The starting design is a nanobody of 115 residues, set against a bacterial RelE/ParE family toxin from a type II toxin-antitoxin system. All structures and binding effects here are computed predictions, with no experimental measurement behind them.

Target: MRILDAMYELRFDKNAENVYKKVEVNLVRRLNRCFEHLRENLYSHPNLKRLSGTLSGLYRCRVGDWRVIYEVVESEQVVNILQIVHRGSAYR

Starting nanobody: QVQLQESGGGLVQPGGSLRLSCAASGSISQILKYGWYRQPPGKQREWVATISISGTTDYADSVKGRFAISRDNAKNTVYLQMNDLKPEDTAVYYCNAVTIRGESWGQGTQVTVSS

In silico complex, binder last:
């Protein structure tokens, strides 16, 4: 999925896109607000966490019990959405 | 769990090339990025290169322009193309895979660059 006409272009990994298509509508609305914020004001998102250690170079946006894992490619002004995972399944 | 197996190491002359492979199996859908690390004789393991599942790459300064990391999604395999090899590149090379829960390591493959 490619979203145009914003400050950052969002691109979705196939697995993240598949999760997005399957989740309930209330979560879709909250995810869309997260994605809109990433496009417009990437570094001041209140639920954003820059990951460290082995996950260095990646970011997490918290949406309730879900996490959006992404990376930022500044040279292309692209945000790659890598995973959308439920907090419980991420610990398995 | 993710299991990783490296291959492709060996003995090579300075200026030569090798291609390392890292085959991934198990819970591969959970992987966010892959990396190559190396441990020179008598030294600590050091980072060499990473590739995210979207294809974004990064390299240590000491290997930029000489090494290239790549990925074949169909084969769940990550490669390290090593060109213009130098004696300083002699090390055991390890593949790693990172998920949100942690990382998995392969057993390593020896690369020896002898003058």
């Amino acid at each position: 999925m490619r979203i145009l006409d914003a400050m950052y272009e969002l691109r979705f990994d196939k697995n993240a896109e598949n999760v997005y298509k399957k989740v309930e509508v209330n979560l879709v609305r909250r995810l869309n607000r997260c994605f809109e914020h990433l496009r417009e004001n990437l570094y001041s998102h209140p639920n954003l966490k820059r990951l460290s250690g082995t996950l260095s170079g990646l970011y997490r946006c918290r949406v309730g019990d879900w996490r959006v894992i992404y990376e930022v490619v500044e040279s292309e002004q692209v945000v790659n959405i890598l995973q959308i995972v439920h907090r419980g399944s991420a610990y398995r | 769990q993710v299991q990783l197996q490296e291959s492709g190491g060996g003995l090579v002359q300075p200026g030569g090339s090798l291609r390392l492979s890292c085959a991934a199996s198990g819970s591969i859908s959970q992987i966010l990025k892959y990396g190559w690390y190396r441990q020179p004789p008598g030294k600590q393991r050091e980072w060499v290169a990473t590739i995210s599942i979207s294809g974004t790459t990064d390299y240590a300064d000491s290997v930029k322009g000489r090494f290239a990391i790549s990925r074949d999604n169909a084969k769940n395999t990550v490669y390290l193309q090593m060109n213009d090899l130098k004696p300083e590149d002699t090390a055991v090379y390890y593949c790693n895979a990172v998920t949100i829960r942690g990382e998995s390591w392969g057993q390593g493959t020896q690369v020896t660059v002898s003058s």

Residues are numbered sequentially along each chain, without an antibody numbering scheme. The nanobody covers several target strands and their neighbouring loops. In CDR1, the backbones of S29 and Q30 hydrogen-bond to target Q83, L32 rests on a largely hydrophobic patch, and K33 bonds to the backbone of target T54 and S56. In CDR2, S52, S54 and T56 all hydrogen-bond to target E71, while I53 lies against target D13 and L82. CDR3 reaches target T54, L55, I69 and the C-terminal tail. Each trial mutates the baseline, the best design so far, and is compared with it.

Trial 1. What happens with L32W in CDR1 plus S52K and T56K in CDR2?

Result: The predicted effect is strongly negative, and no reliable pose emerges. L32 fits against target L58, I69, L82 and Q83, where tryptophan may be too large. Lysines could complement target E71 in charge, but are far longer than the hydroxyl side chains they replace. The blame cannot be apportioned.

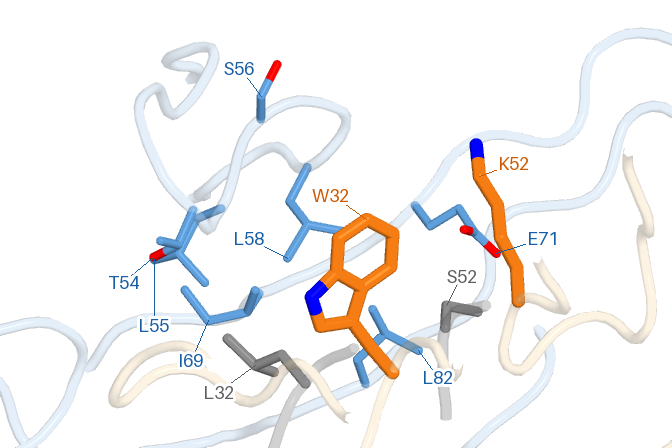
L32W and S52K near target L58, I69, E71 and L82, with old side chains gray, new ones orange and target residues blue. In every panel, a dashed line is a polar contact in that particular model; the discussion ignores those that don't recur across predictions.

Trial 2. How does T56V fare, exchanging a CDR2 hydroxyl for a methyl?

Result: It is expected to help. Valine gives up threonine's hydrogen bond to target E71 and packs against that residue instead, while binder R101 gains a bond to the backbone of target S89. With two binder serines already serving E71, a third donor may be dispensable. T56V joins the baseline.

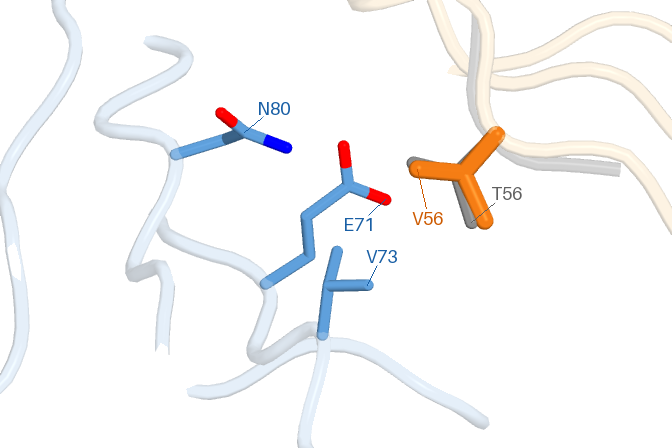
T56V with target E71, V73 and N80.

Trial 3. What does an extra methyl do in the CDR2 mutation S54T?

Result: This is a much poorer predicted binder. Like serine, the threonine hydrogen-bonds to target E71 and N80 and lies against N80, so the contacts do not explain the drop.

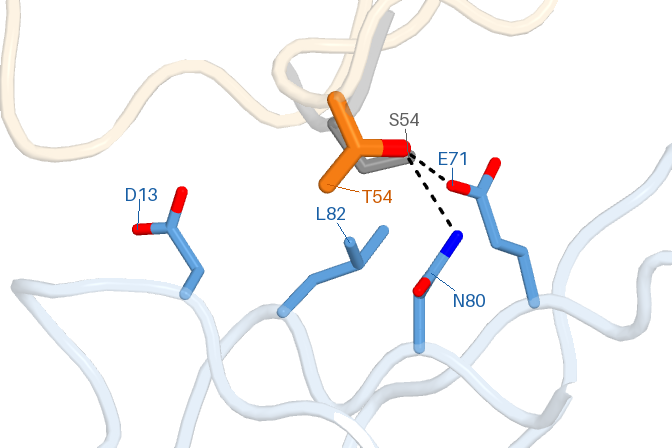
S54T among target D13, E71, N80 and L82.

Trial 4. What follows from K33M, which keeps a long CDR1 side chain but removes its charge?

Result: The mutation is expected to hurt badly, and the complex cannot be modelled with confidence. Lysine bonds to the backbone of target T54 and S56. Methionine has no side-chain donor, which probably leaves that loop without an anchor.

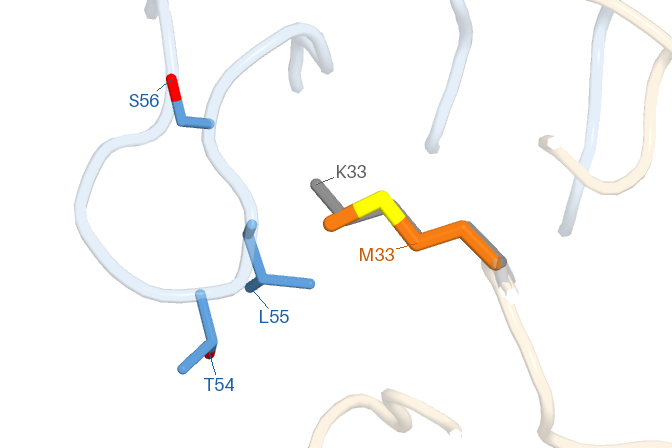
K33M, laid onto the baseline's pose, beside target T54, L55 and S56.

Trial 5. How does reversing a CDR3 charge with R101D turn out?

Result: The predicted effect is negative. Arginine bonds to the backbone of target S89, A90 and R92 and lies along A90, Y91 and R92. The short aspartate only grazes R92, so lost contact with the tail is a likely cause.

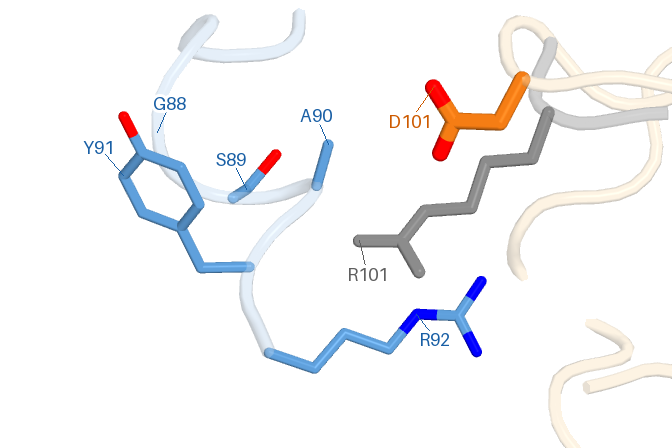
R101D beside the target's tail, G88 to R92.

Trial 6. What about Q30F in CDR1 together with S52R and V56A in CDR2?

Result: The variant is a far poorer predicted binder, with no dependable pose. Binder Q30 bonds to target Q83 through its backbone, which phenylalanine could in principle also do. Arginine may crowd target E71 where serine bonded to it, and alanine offers less packing than valine. None of these is tested alone.

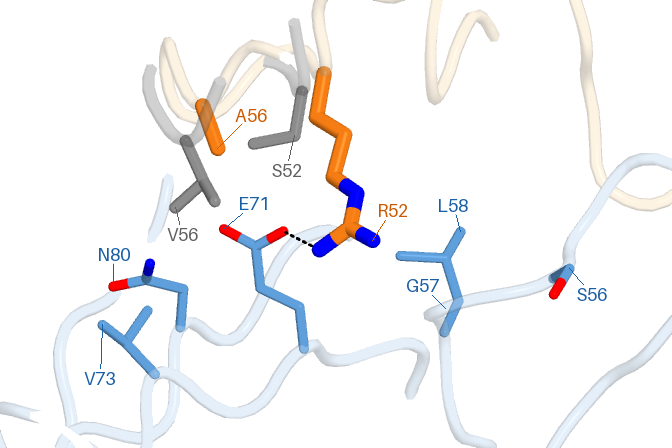
S52R and V56A with target L58, E71, V73 and N80.

Trial 7. Where do K33L in CDR1 and I100L and R101Y in CDR3 take the design?

Result: They are expected to hurt greatly, leaving the binding mode uncertain. Leucine at 33, like methionine, cannot make lysine's bonds to the target loop, which may be explanation enough. However, the binder also reshapes I100, which touches target I69 and A90, and replaces the arginine holding the tail.

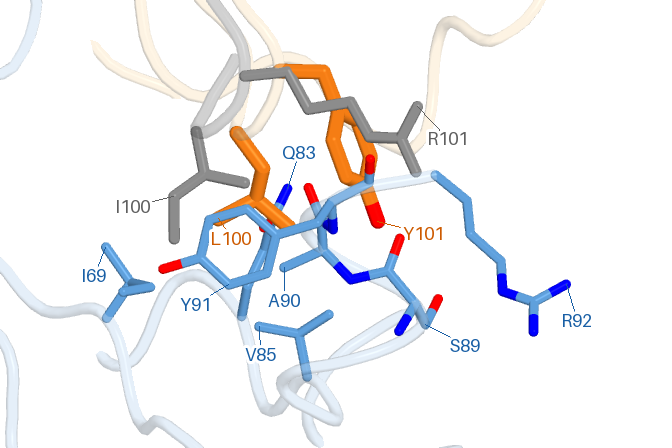
I100L and R101Y, laid onto the baseline's pose, near target I69, V85 and S89 to R92.

Trial 8. What comes of I53Q and V56Y in CDR2 with E103Y in CDR3?

Result: The predicted effect is sharply negative, and no convincing complex forms in the model. The original side chains pack against the target: I53 on D13 and L82, V56 on E71, and E103 on T54. Two added rings may be hard to accommodate, though the individual effects are unknown.

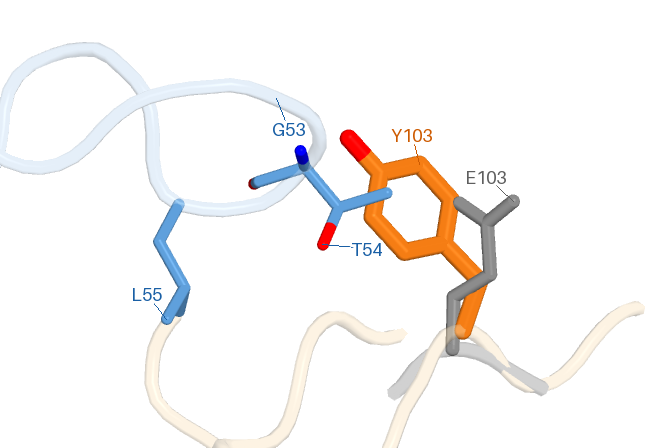
E103Y, laid onto the baseline's pose, next to target G53, T54 and L55.

Trial 9. Does it matter if a CDR1 leucine becomes its isomer, L32I?

Result: The swap gives a poorer predicted binder. Isoleucine still meets target L58, I69 and L82 but loses Q83. Since the two residues are similarly hydrophobic, the position of the branch seems to matter.

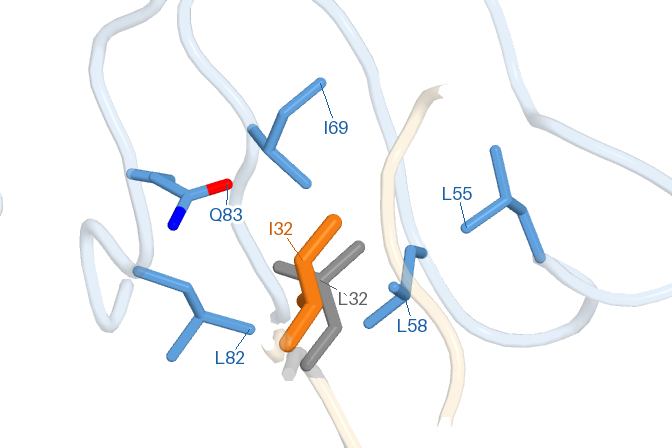
L32I against target L55, L58, I69, L82 and Q83.

Trial 10. And what does an aromatic ring do there, in L32F?

Result: It is expected to hurt severely, and the pose becomes unreliable. Phenylalanine is hydrophobic too, but larger and more rigid. Together with L32I, this suggests that the patch around target I69 and L82 suits leucine's particular shape.

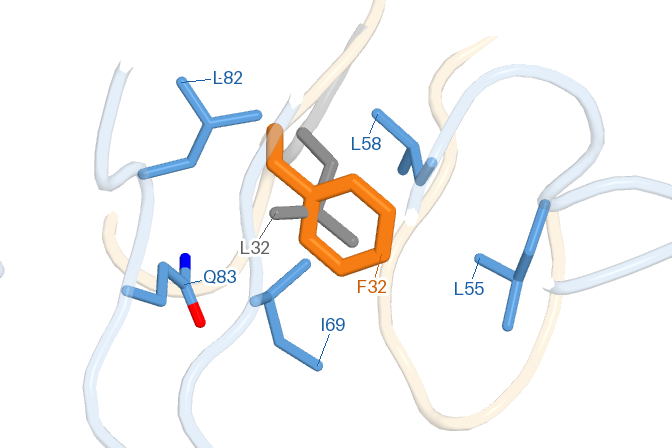
L32F with target L55, L58, I69, L82 and Q83.

Trial 11. What is the effect of S29G in CDR1 combined with S52G and S54V in CDR2?

Result: The predicted effect is heavily negative, with no trustworthy placement of the nanobody. In the baseline, S29 only brushes target N15 and Q83, whereas the other two serines bond to target E71, and binder S54 also to N80. Losing both those hydroxyls is a plausible, though unisolated, cause.

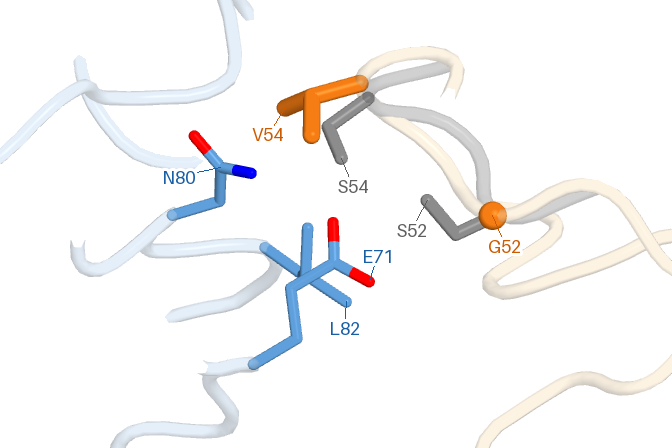
S54V and S52G, laid onto the baseline's pose, near target E71, N80 and L82.

Trial 12. How does the design respond to a larger CDR1 side chain, I31W?

Result: It becomes a much poorer predicted binder, lacking a credible pose. I31 makes only glancing contact with target Q83, so the contacts offer little explanation. Tryptophan might disturb the loop that presents binder L32 and K33.

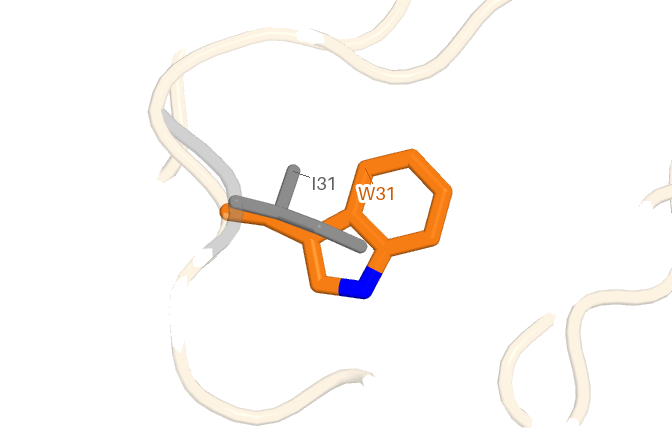
I31W, with no target residue close enough to be drawn.

Trial 13. What happens when I53K and V56Q in CDR2 accompany R101D in CDR3?

Result: The predicted effect is about neutral. Lysine trades packing on target L82 for a bond to its backbone and forms a salt bridge with target D13. Glutamine lies against target E71 and V73, while aspartate keeps only R92 from the tail. Because R101D alone is unfavorable, the CDR2 pair may be compensating. The baseline is unchanged.

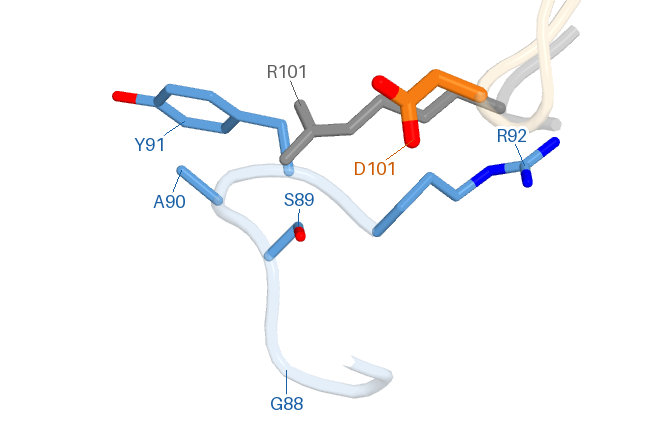
R101D alongside target G88 to R92.

Trial 14. What do I31V in CDR1 and T99E and R101Y in CDR3 do together?

Result: They make a better predicted binder. Valine has no steady target contact, and glutamate, like the threonine before it, scarcely reaches target L55. Tyrosine rests on target A90 and gives up arginine's backbone bonds, so those bonds appear replaceable. Elsewhere, binder K33 gains packing on target L55 and binder E103 a hydrogen bond to target T54. A closer fit to that loop may explain the gain, but no single mutation can be credited. All three enter the baseline.

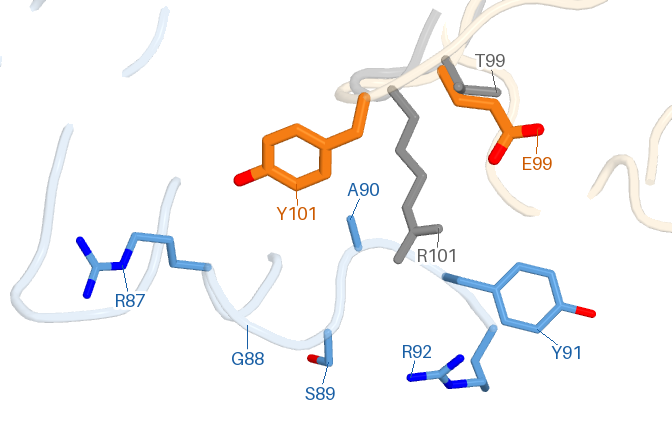
R101Y and T99E with target R87 to R92.

Trial 15. How does a neutral polar side chain fare in the CDR1 mutation K33Q?

Result: It is expected to hurt considerably, and no firm pose is found. Lysine here bonds to the backbone of target T54 and S56 and lies against L55. Glutamine can also donate hydrogen bonds, but is shorter and may not reach well in this setting.

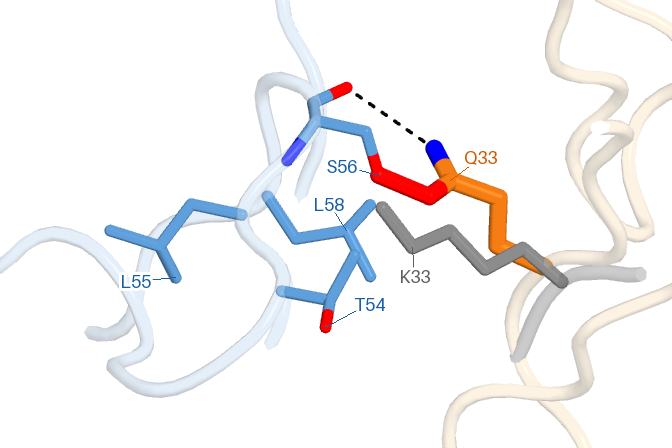
K33Q beside target T54, L55, S56 and L58.

Trial 16. What if K33Q comes with Q30G in CDR1 and V98A in CDR3?

Result: The predicted effect is positive. Glutamine now makes both bonds to the backbone of target T54 and S56 and packs on L58. Glycine drops a side-chain bond to target Q83 but keeps the backbone one, and alanine still touches target T54 and L55. Binder L32 shifts from target L58 to L55, while binder N96 and framework Y37 come against target T54.

Since K33Q alone is so unfavorable, one or both companions must change its effect, perhaps because smaller residues let the target loop settle closer. All three are carried forward.

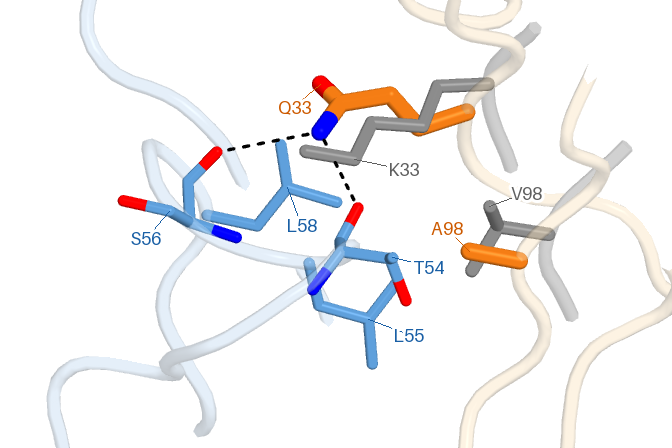
K33Q and V98A with target T54, L55, S56 and L58.

Trial 17. What does a ring in CDR2 do, with I53F?

Result: The variant is a far poorer predicted binder. Isoleucine packs on target L82, whereas phenylalanine lies against the acidic D13 instead, and neighbouring binder S54 loses its packing on target N80. The ring probably fits badly in this corner.

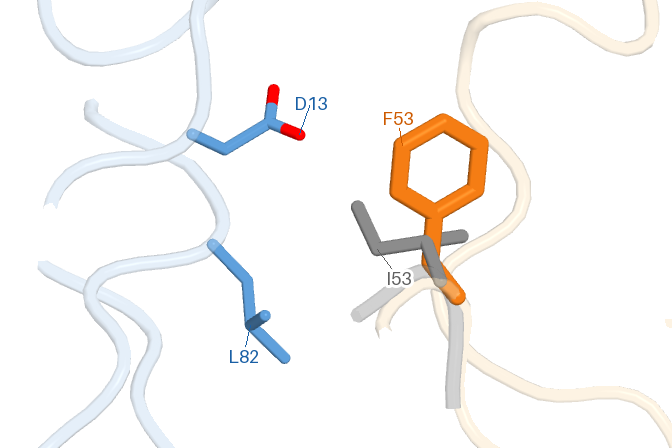
I53F with target D13 and L82.

The best design overall comes from trial 16 and carries Q30G, I31V, K33Q, T56V, V98A, T99E and R101Y. It is a far better predicted binder than the start, and its interface is modelled with confidence.

Final nanobody: QVQLQESGGGLVQPGGSLRLSCAASGSISGVLQYGWYRQPPGKQREWVATISISGVTDYADSVKGRFAISRDNAKNTVYLQMNDLKPEDTAVYYCNAAEIYGESWGQGTQVTVSS

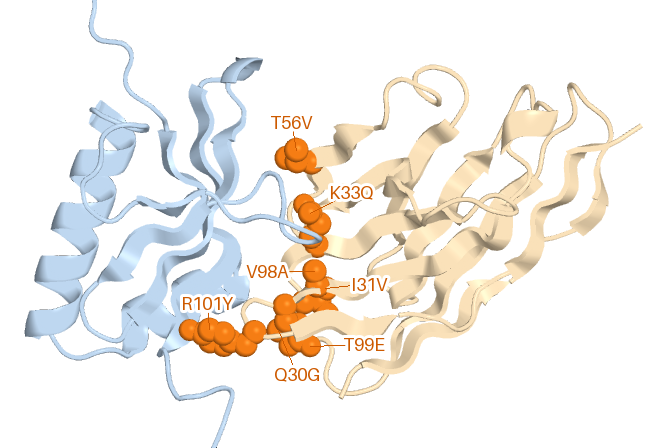
The whole final complex, with the target pale blue, the binder pale orange and side chains that differ from the start as orange spheres.

What, then, does this target want? The predictions favor leucine at binder position 32, against target L55, I69, L82 and Q83, with isoleucines at 53 and 100 covering L82 and I69. They favor serines at binder 52 and 54 to bond with target E71, valine alongside at 56, and a backbone bond from position 30 to target Q83.

The target's T54 to S56 loop appears to want a hydrogen-bond donor at binder position 33: lysine, or glutamine when accompanied by G30 and A98. Binder Y37, N96, A98, E103 and W105 then gather around target T54. At binder 101, arginine or, with its companion mutations, tyrosine can meet the tail.

The predictions argue against aromatic rings at binder 31, 32 and 53, nonpolar side chains at 33, and aspartate alone at 101. Even L32I and S54T are unfavorable, so exact shape seems to count as much as chemical class.